Scientist: The target is the oxalate decarboxylase OxdD from Bacillota, possibly just one domain of it: MKTERVENMCGGEGHVIIKHILGETELNGKCGLYAEVTLEPGCTLGYHEHHGESETYYILSGEGMYDDNGNSRAVKAGDVTYTPDNCGHGLLNTGLEDLVFMALIIKE

The starting nanobody, numbered sequentially rather than by an antibody scheme, is: QVQLVESGGGLVQAGGTLKLSCAASGSISDLVYMAWYRQAPGKQRELVASIIDSGSTNYADSVKGRFTISKDNAENTLYLRMNSLKPEDTAVYYCKAYLFLLRRFRSYWGQGTQVTVSS

A model of the two together, with the target as the first chain:
Amino acid sequence: MKTERVENMCGGEGHVIIKHILGETELNGKCGLYAEVTLEPGCTLGYHEHHGESETYYILSGEGMYDDNGNSRAVKAGDVTYTPDNCGHGLLNTGLEDLVFMALIIKE
Amino acid sequence: QVQLVESGGGLVQAGGTLKLSCAASGSISDLVYMAWYRQAPGKQRELVASIIDSGSTNYADSVKGRFTISKDNAENTLYLRMNSLKPEDTAVYYCKAYLFLLRRFRSYWGQGTQVTVSS
């Protein structure tokens, strides 16, 4: 598994840690990403839009505030988010522990 | 434009109490997250306590039971009541806010207020 640290991802504050579960071969052009993502307290994954694809987050632990295509809502462990094609989203860790979630991008 | 102004810092003896205030002004509809951070010299800035619009709060283990975060929605002011202060609480304390403004989370920081706890 390959781990990345991305600073100010999508214009967010702080960094995002991305642990890739599948490599390019396994994704097979069908998915853009399958990864475990970590946001430390006070970090954000900046708002971004998806085009030609959708993205699902499955929250494993922690809590945060989620920008759901321009509407804010709370998320916590066990929650699932879904961003359809031509919509966007962002995520802020409002807790004192890491916010950890699975991210899956499915291509059209 | 949003501004955050901290006040209430100072010098206090160990075991003492201080109350920090952070007044938020400007276009402050839909405050979604406010927090206190602190930074001791040579250390990284650390989260002390946070509160979201629903009133849910979180605290660092090192301050649990001693510090209380609260907010006054009518005055858009965040408070940190610090009891039983210890020398290790000495730091510059910063107010941070996220607002959901123009359909996005936007963050703002105050200038900081010094807290010094003497033994």
């Amino acid at each position: 598994m390959k781990t990345e640290r991305v600073e100010n991802m999508c214009g967010g504050e702080g960094h995002v840690i991305i642990k890739h579960i599948l490599g390019e071969t396994e994704l097979n052009g069908k998915c853009g990403l399958y990864a475990e993502v970590t946001l430390e307290p006070g970090c954000t994954l900046g708002y971004h839009e998806h085009h030609g694809e959708s993205e699902t987050y499955y929250i494993l632990s922690g809590e945060g505030m989620y920008d759901d295509n321009g509407n804010s809502r709370a998320v916590k462990a066990g929650d699932v988010t879904y961003t359809p094609d031509n919509c966007g989203h962002g995520l802020l860790n409002t807790g004192l522990e890491d916010l950890v979630f699975m991210a899956l991008i499915i291509k059209e | 434009q949003v501004q955050l102004v901290e006040s209430g810092g100072g010098l206090v003896q160990a075991g003492g109490t201080l109350k920090l205030s952070c007044a938020a002004s400007g276009s402050i509809s839909d405050l979604v997250y406010m927090a206190w951070y602190r930074q001791a010299p040579g250390k990284q800035r650390e989260l002390v306590a946070s509160i979201i619009d629903s009133g849910s709060t979180n605290y660092a283990d090192s301050v649990k039971g001693r510090f209380t975060i609260s907010k006054d929605n009518a005055e858009n002011t965040l408070y940190l009541r610090m009891n039983s202060l210890k020398p290790e609480d000495t730091a510059v304390y910063y107010c941070k806010a996220y607002l959901f403004l123009l359909r996005r989370f936007r963050s703002y920081w105050g200038q900081g207020t010094q807290v010094t706890v003497s033994s």

Colleague: All structures and binding effects here are predicted from computer models, not measured.

Scientist: The first mutant changes the binder's N to T at position 58, F to S at 100 and R to K at 103. What happens?

Colleague: In CDR2, N58 hydrogen-bonds to target E63 and touches L96. In CDR3, F100 covers target D67, G70, N71 and S72, while R103 hydrogen-bonds to the N69 backbone. The mutant is predicted to bind far more weakly, with no reliable pose. Losing the ring may matter, but the three mutations can't be separated.

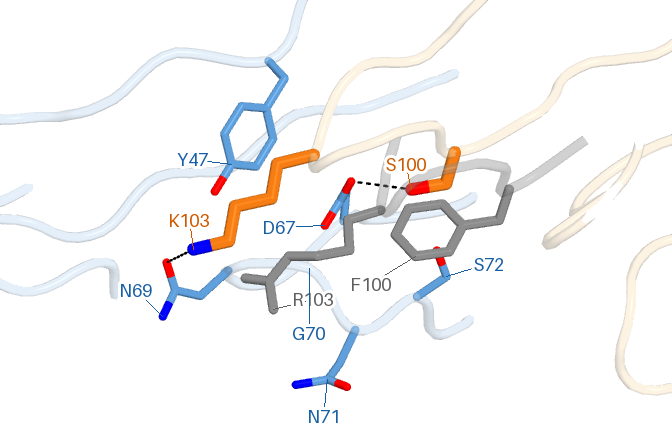
R103K and F100S near target Y47, D67 and N69 to S72, with old side chains gray, new ones orange and the target blue. Dashes in these pictures mark polar contacts in a single prediction; the text follows the consensus of the predictions, so the two can differ.

Scientist: What about N to G at position 58 alone, removing the side chain that meets target E63 and L96?

Colleague: The predicted effect is positive, making this the running best. G58 only grazes L96, while binder Y33 gains contact with target G42. The hydrogen bond seems dispensable, and glycine may let the binder settle differently.

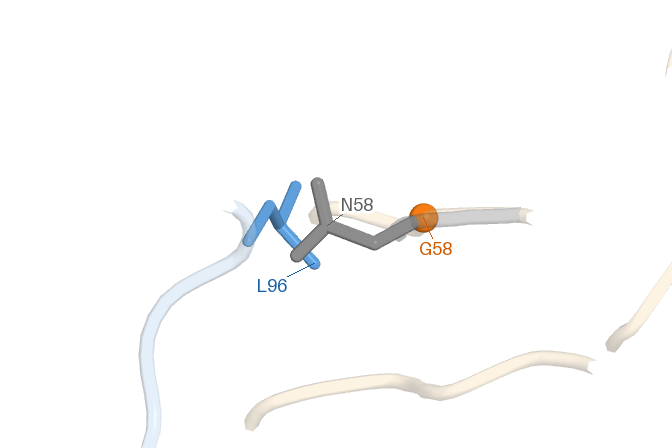
N58G beside target L96, with the old binder laid onto the new pose.

Scientist: Next come V to I at position 32, Y to R at 98 and F to D at 100.

Colleague: V32, in CDR1, brushes target M65, L92 and T94. Y98, in CDR3, lies against E13, T44 and L92, and F100 covers the patch around G70. The predicted effect is strongly negative, and the pose is uncertain. Replacing two rings with charges plausibly sacrifices packing.

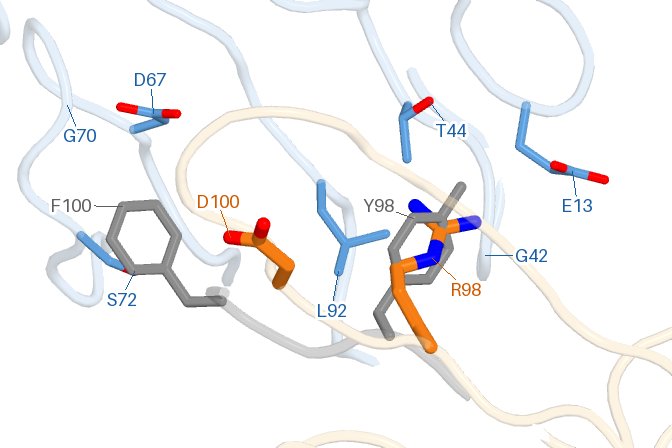
Y98R and F100D with target E13, T44, D67, G70 and L92.

Scientist: And Y to L at position 33, where the CDR1 ring rests on target G42 and T94?

Colleague: It is predicted to bind more tightly and becomes the running best. L33 keeps T94, and binder framework residue L47 gains target L96, though binder I52 loses T94. A smaller nonpolar side chain may fit this loop more comfortably.

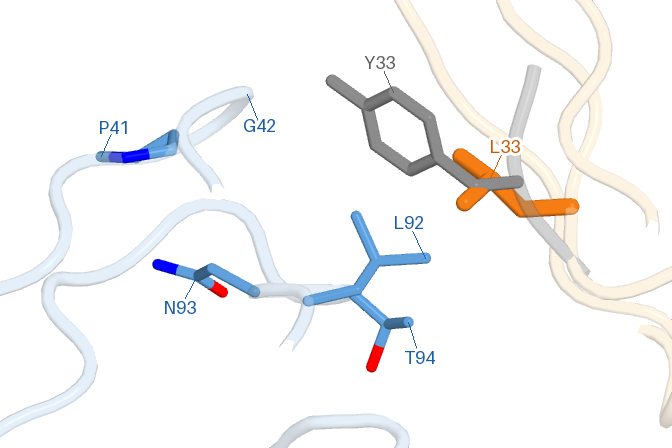
Y33L near target P41, G42, L92, N93 and T94.

Scientist: How does R to Y at position 103 fare? The arginine touches target G70 and hydrogen-bonds to the N69 backbone.

Colleague: Binding is predicted to weaken. Tyrosine keeps G70 but loses the hydrogen bond, which may explain the cost, even though binder Y98 gains one to the target's G42 backbone.

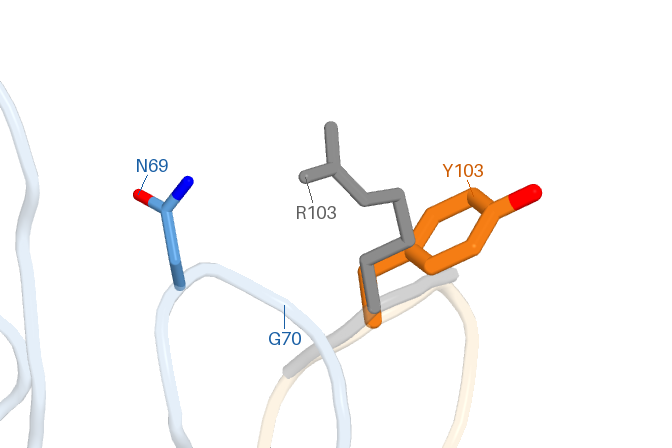
R103Y beside target N69 and G70.

Scientist: Suppose we combine Y to K at position 98, R to D at 103 and R to W at 104.

Colleague: Y98 hydrogen-bonds to target E13, R103 holds the N69 loop, and R104 touches Y47 and forms a salt bridge with D67. A large negative effect is predicted, with no dependable pose. Removing both arginines and adding an acid near D67 could contribute, but no mutation is isolated.

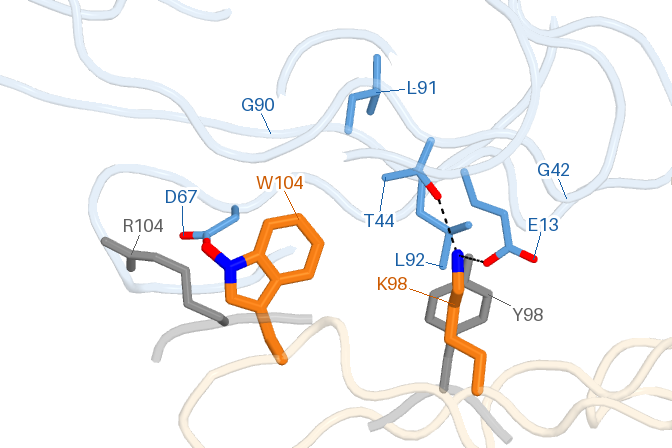
Y98K and R104W with target E13, T44, D67 and L92.

Scientist: What of I to T at position 28, a CDR1 residue with no lasting target contact?

Colleague: Predicted binding is essentially unchanged, so the running best stays. Threonine makes no steady contact either. Binder Y98 shifts from target E13 and T44 toward G42, with no apparent net benefit.

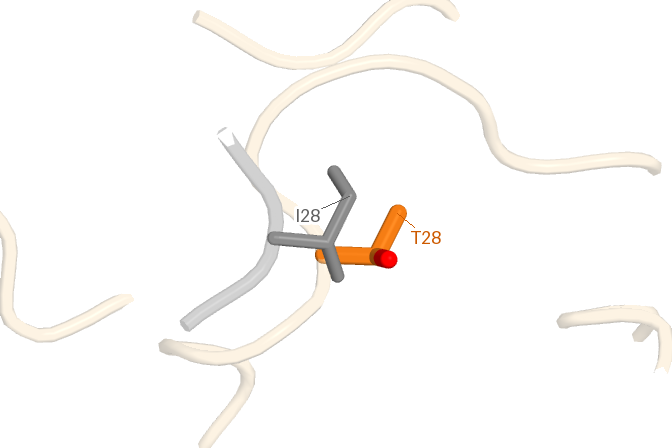
I28T, with no target residue close enough to draw.

Scientist: Then S to F at position 50, where the CDR2 serine just brushes target L96?

Colleague: That mutant is predicted to bind much more weakly. The ring does contact target G95 and L96, but binder Y98 loses its packing on E13 and T44. Bulk here may push the binder out of its preferred position.

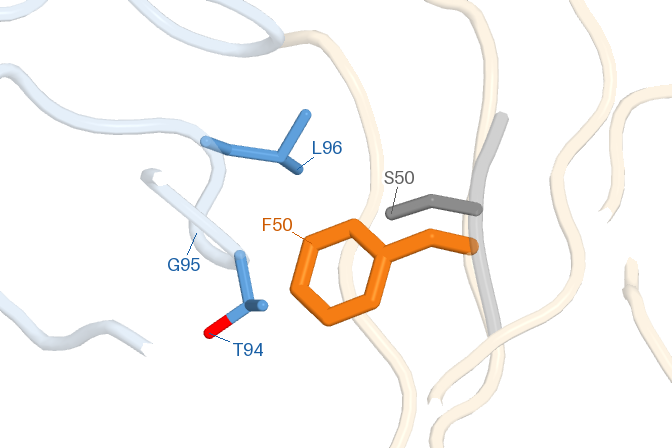
S50F beside target T94, G95 and L96.

Scientist: Take Y to E at position 98. The tyrosine hydrogen-bonds to target E13 and lies against T44 and L92.

Colleague: The predicted effect is about neutral, and the mutation isn't kept. Glutamate retains L92 but sits near the like charge of E13. A new hydrogen bond from binder W109 to E13 may compensate. Evidently a ring isn't essential here.

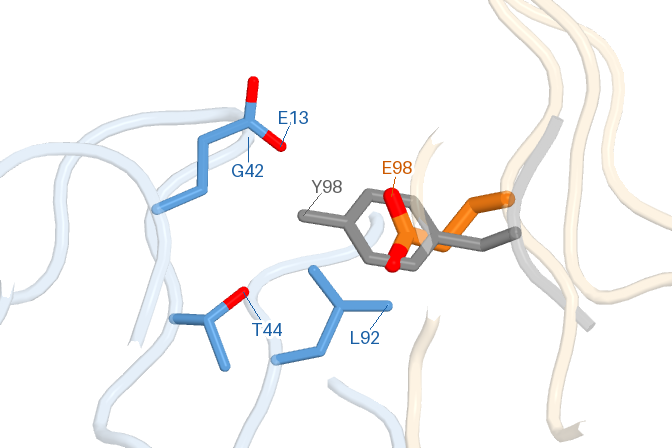
Y98E among target E13, G42, T44 and L92.

Scientist: How about F to N at position 105? This CDR3 ring spans target M65, Y66, D67, S72 and L92.

Colleague: Predicted binding falls sharply, and no convincing pose emerges. A small polar amide probably can't replace a broad nonpolar face over these strands. As a single mutation, it points to F105 as an anchor.

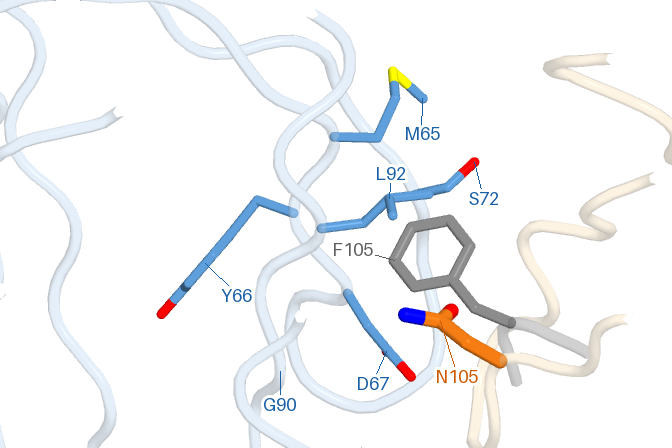
F105N laid onto the earlier design's pose, near target M65, Y66, D67, S72 and L92.

Scientist: Now Y to F at position 98, R to Y at 103 and R to Q at 104?

Colleague: Those residues hydrogen-bond to target E13, hydrogen-bond to the N69 backbone and pair with D67, respectively. The mutant is predicted to bind more tightly, and all three mutations join the running best. F98 contacts target E13, G42, T44 and L92, Y103 spreads over Y47, N69 and G70, and Q104 hardly reaches the target. Broader packing may outweigh the lost polar bonds. Y103 was unfavorable alone, so its neighbors seem to matter.

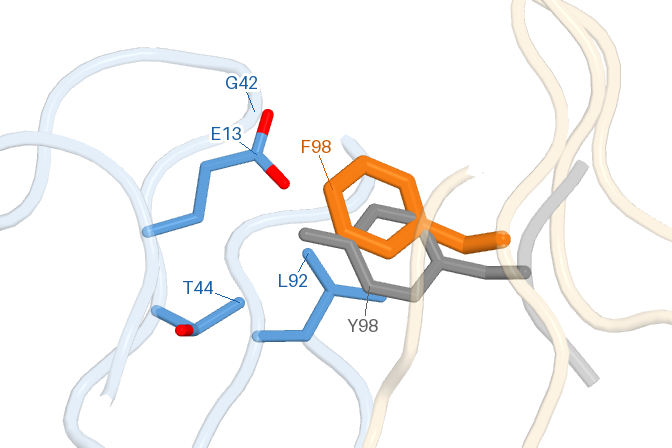
Y98F among target E13, G42, T44 and L92.

Scientist: What follows from V to T at position 32, S to T at 50 and S to N at 107?

Colleague: V32 rests on target M65, S50 skims T94 and L96, and S107, in CDR3, hydrogen-bonds to E13. The predicted effect is heavily negative, leaving no trustworthy pose. Added polarity beside methionine or crowding at either serine could be responsible.

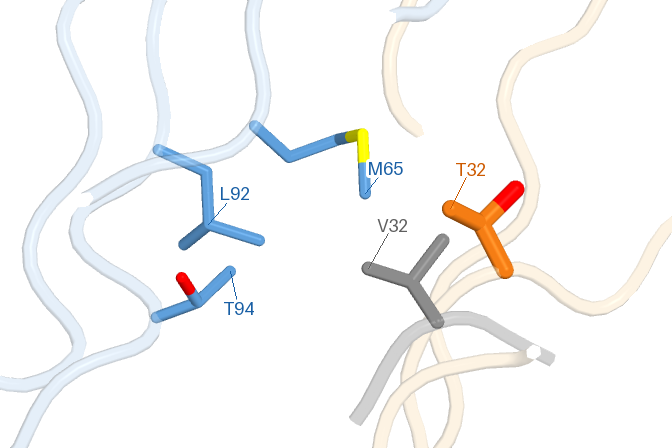
V32T near target M65, L92 and T94.

Scientist: Consider L to V at position 33, I to G at 52 and F to W at 105.

Colleague: L33 and I52 both touch target T94 in the running best, while F105 covers M65, Y66, D67, L91 and L92. Far weaker binding is predicted, without a settled pose. The smaller residues may uncover T94, or tryptophan may be too large.

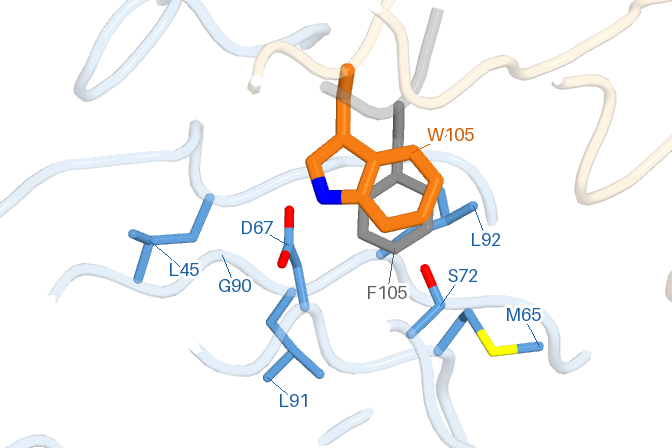
F105W near target M65, D67, S72, L91 and L92.

Scientist: And G to K at position 58, K to I at 96 and F to L at 100?

Colleague: G58 grazes target L96, binder K96 in CDR3 forms a salt bridge with E13, and F100 covers its four-residue patch. The predicted effect is very negative. K58 gains a salt bridge with target E63, but I96 has no steady contact and L100 keeps only D67. Binder F98 also loses E13 and T44. These losses apparently outweigh the new charge pair.

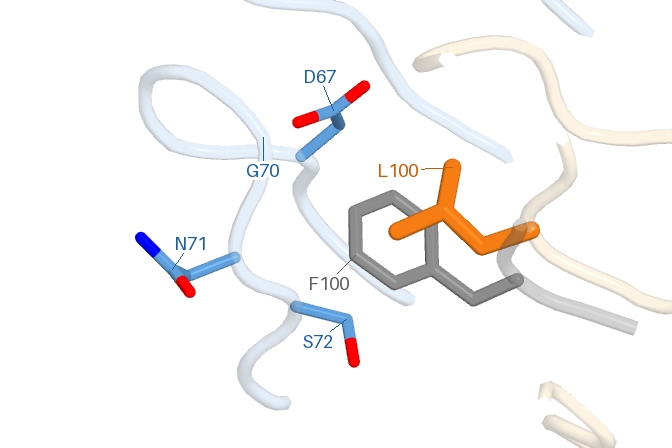
F100L beside target D67, G70, N71 and S72.

Scientist: What about L to I at position 101, L to N at 102 and R to I at 106? None of these CDR3 residues steadily touches the target.

Colleague: Tighter binding is predicted, so the running best takes all three. The replacements make no steady contact either, so contacts don't explain the gain. An effect on loop shape is possible.

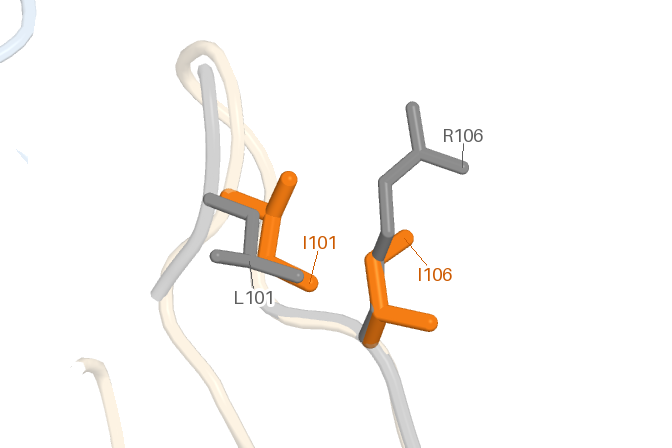
R106I and L101I, with no target residue close enough to draw.

Scientist: Next are L to N at position 33, F to T at 100 and Y to Q at 103.

Colleague: L33 lies on target T94, F100 on D67 and G70 to S72, and Y103 on Y47, N69 and G70. This mutant is predicted to bind far more weakly, and its pose is unclear. Three packing residues become smaller or more polar together, probably removing too much nonpolar surface.

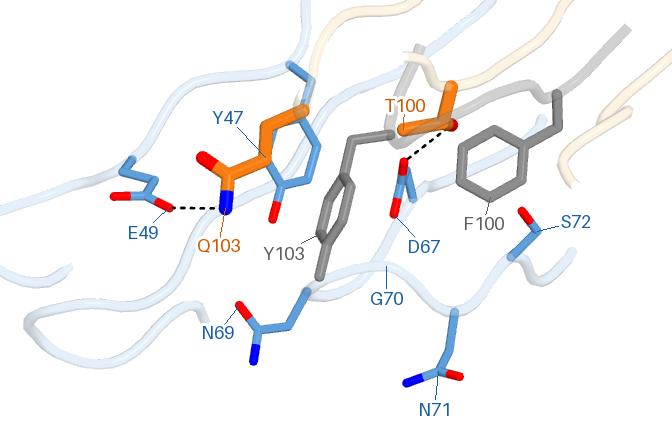
Y103Q and F100T near target Y47, D67 and N69 to S72.

Scientist: What does F to A at position 100 do alone, taking the ring off target D67, G70, N71 and S72?

Colleague: The predicted effect is negative. Alanine only just reaches S72, and a new contact between binder Q104 and target Y47 doesn't make up for it. This suggests that the ring's coverage itself contributes.

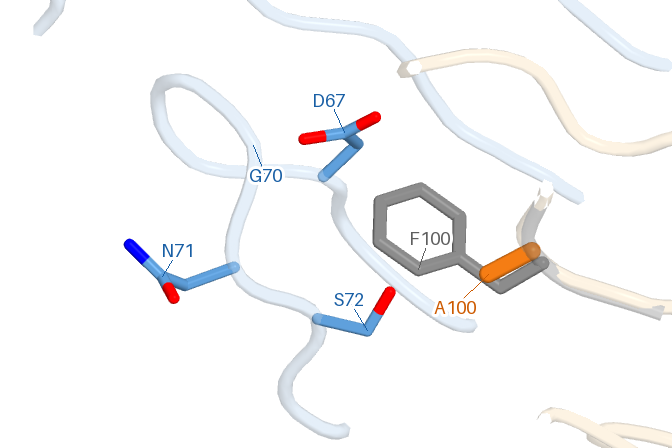
F100A beside target D67, G70, N71 and S72.

Scientist: And N to G at position 102, where asparagine has no steady partner on the target?

Colleague: Predicted binding hardly moves, and N102 stays. Glycine makes no steady contact either, so the asparagine side chain seems to add little.

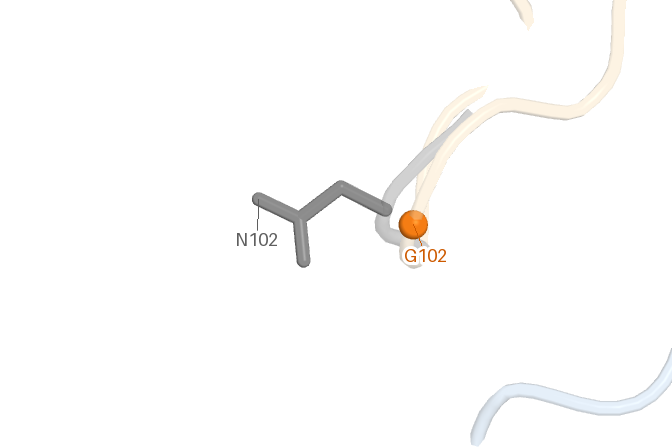
N102G, with no target residue close enough to draw.

Scientist: How about K to T at position 96, F to L at 100 and Y to V at 103?

Colleague: K96 pairs with target E13, and the two rings flank G70. Much weaker binding is predicted. T96 makes no steady contact, L100 keeps only D67 and S72, and V103 only Y47. Binder F98 again loses E13 and T44, hinting that the salt bridge helps position it, although F100 changes both times too.

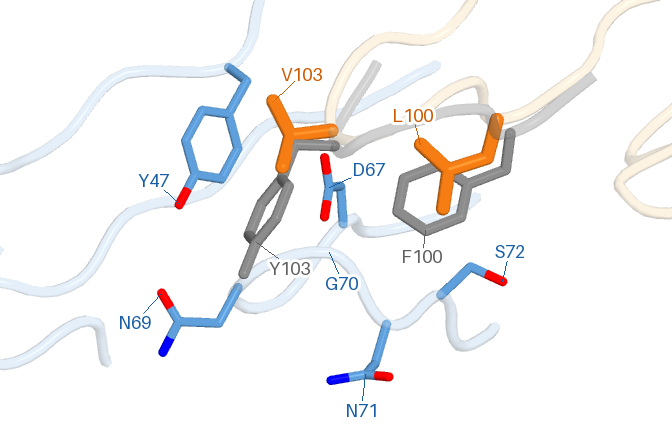
F100L and Y103V near target Y47, D67 and N69 to S72.

Scientist: Which design comes out best overall?

Colleague: The one carrying L33, G58, F98, I101, N102, Y103, Q104 and I106. It has a confidently modelled interface and is predicted to bind far more tightly than the start: QVQLVESGGGLVQAGGTLKLSCAASGSISDLVLMAWYRQAPGKQRELVASIIDSGSTGYADSVKGRFTISKDNAENTLYLRMNSLKPEDTAVYYCKAFLFINYQFISYWGQGTQVTVSS

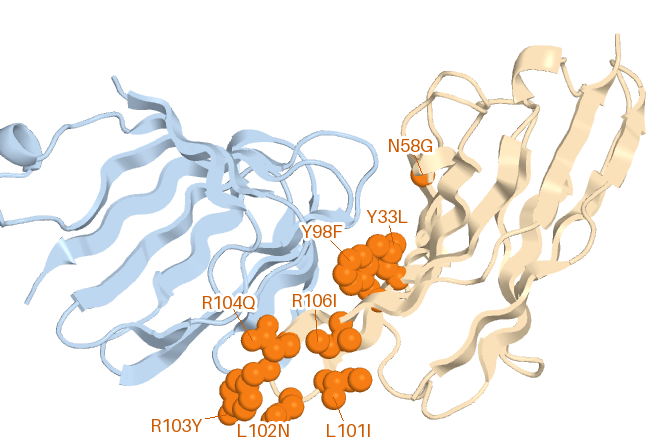
The final complex, with the target pale blue, the binder pale orange and side chains that differ from the start as orange spheres.

Scientist: So what does this target want from a binder?

Colleague: The predictions favor broad aromatic packing from CDR3. The clearest cases are F105 over target M65, D67, L91 and L92, and F100 over D67 and G70 to S72. Binder F98 on target T44 and L92 and Y103 on the Y47 and N69 loops are favored as part of a combination with Q104.

Around them, the favored design puts medium nonpolar side chains at binder positions 32, 33, 47 and 52, against target M65, T94 and L96, and small residues at 50 and 58. Binder K96 and S107 give target E13 a positive charge and a hydrogen bond, though neither is changed alone.

The predictions argue against a bulky ring at 50, against shrinking F100 and against a small polar residue at 105. An added contact or salt bridge doesn't seem to help when it comes at the expense of existing packing.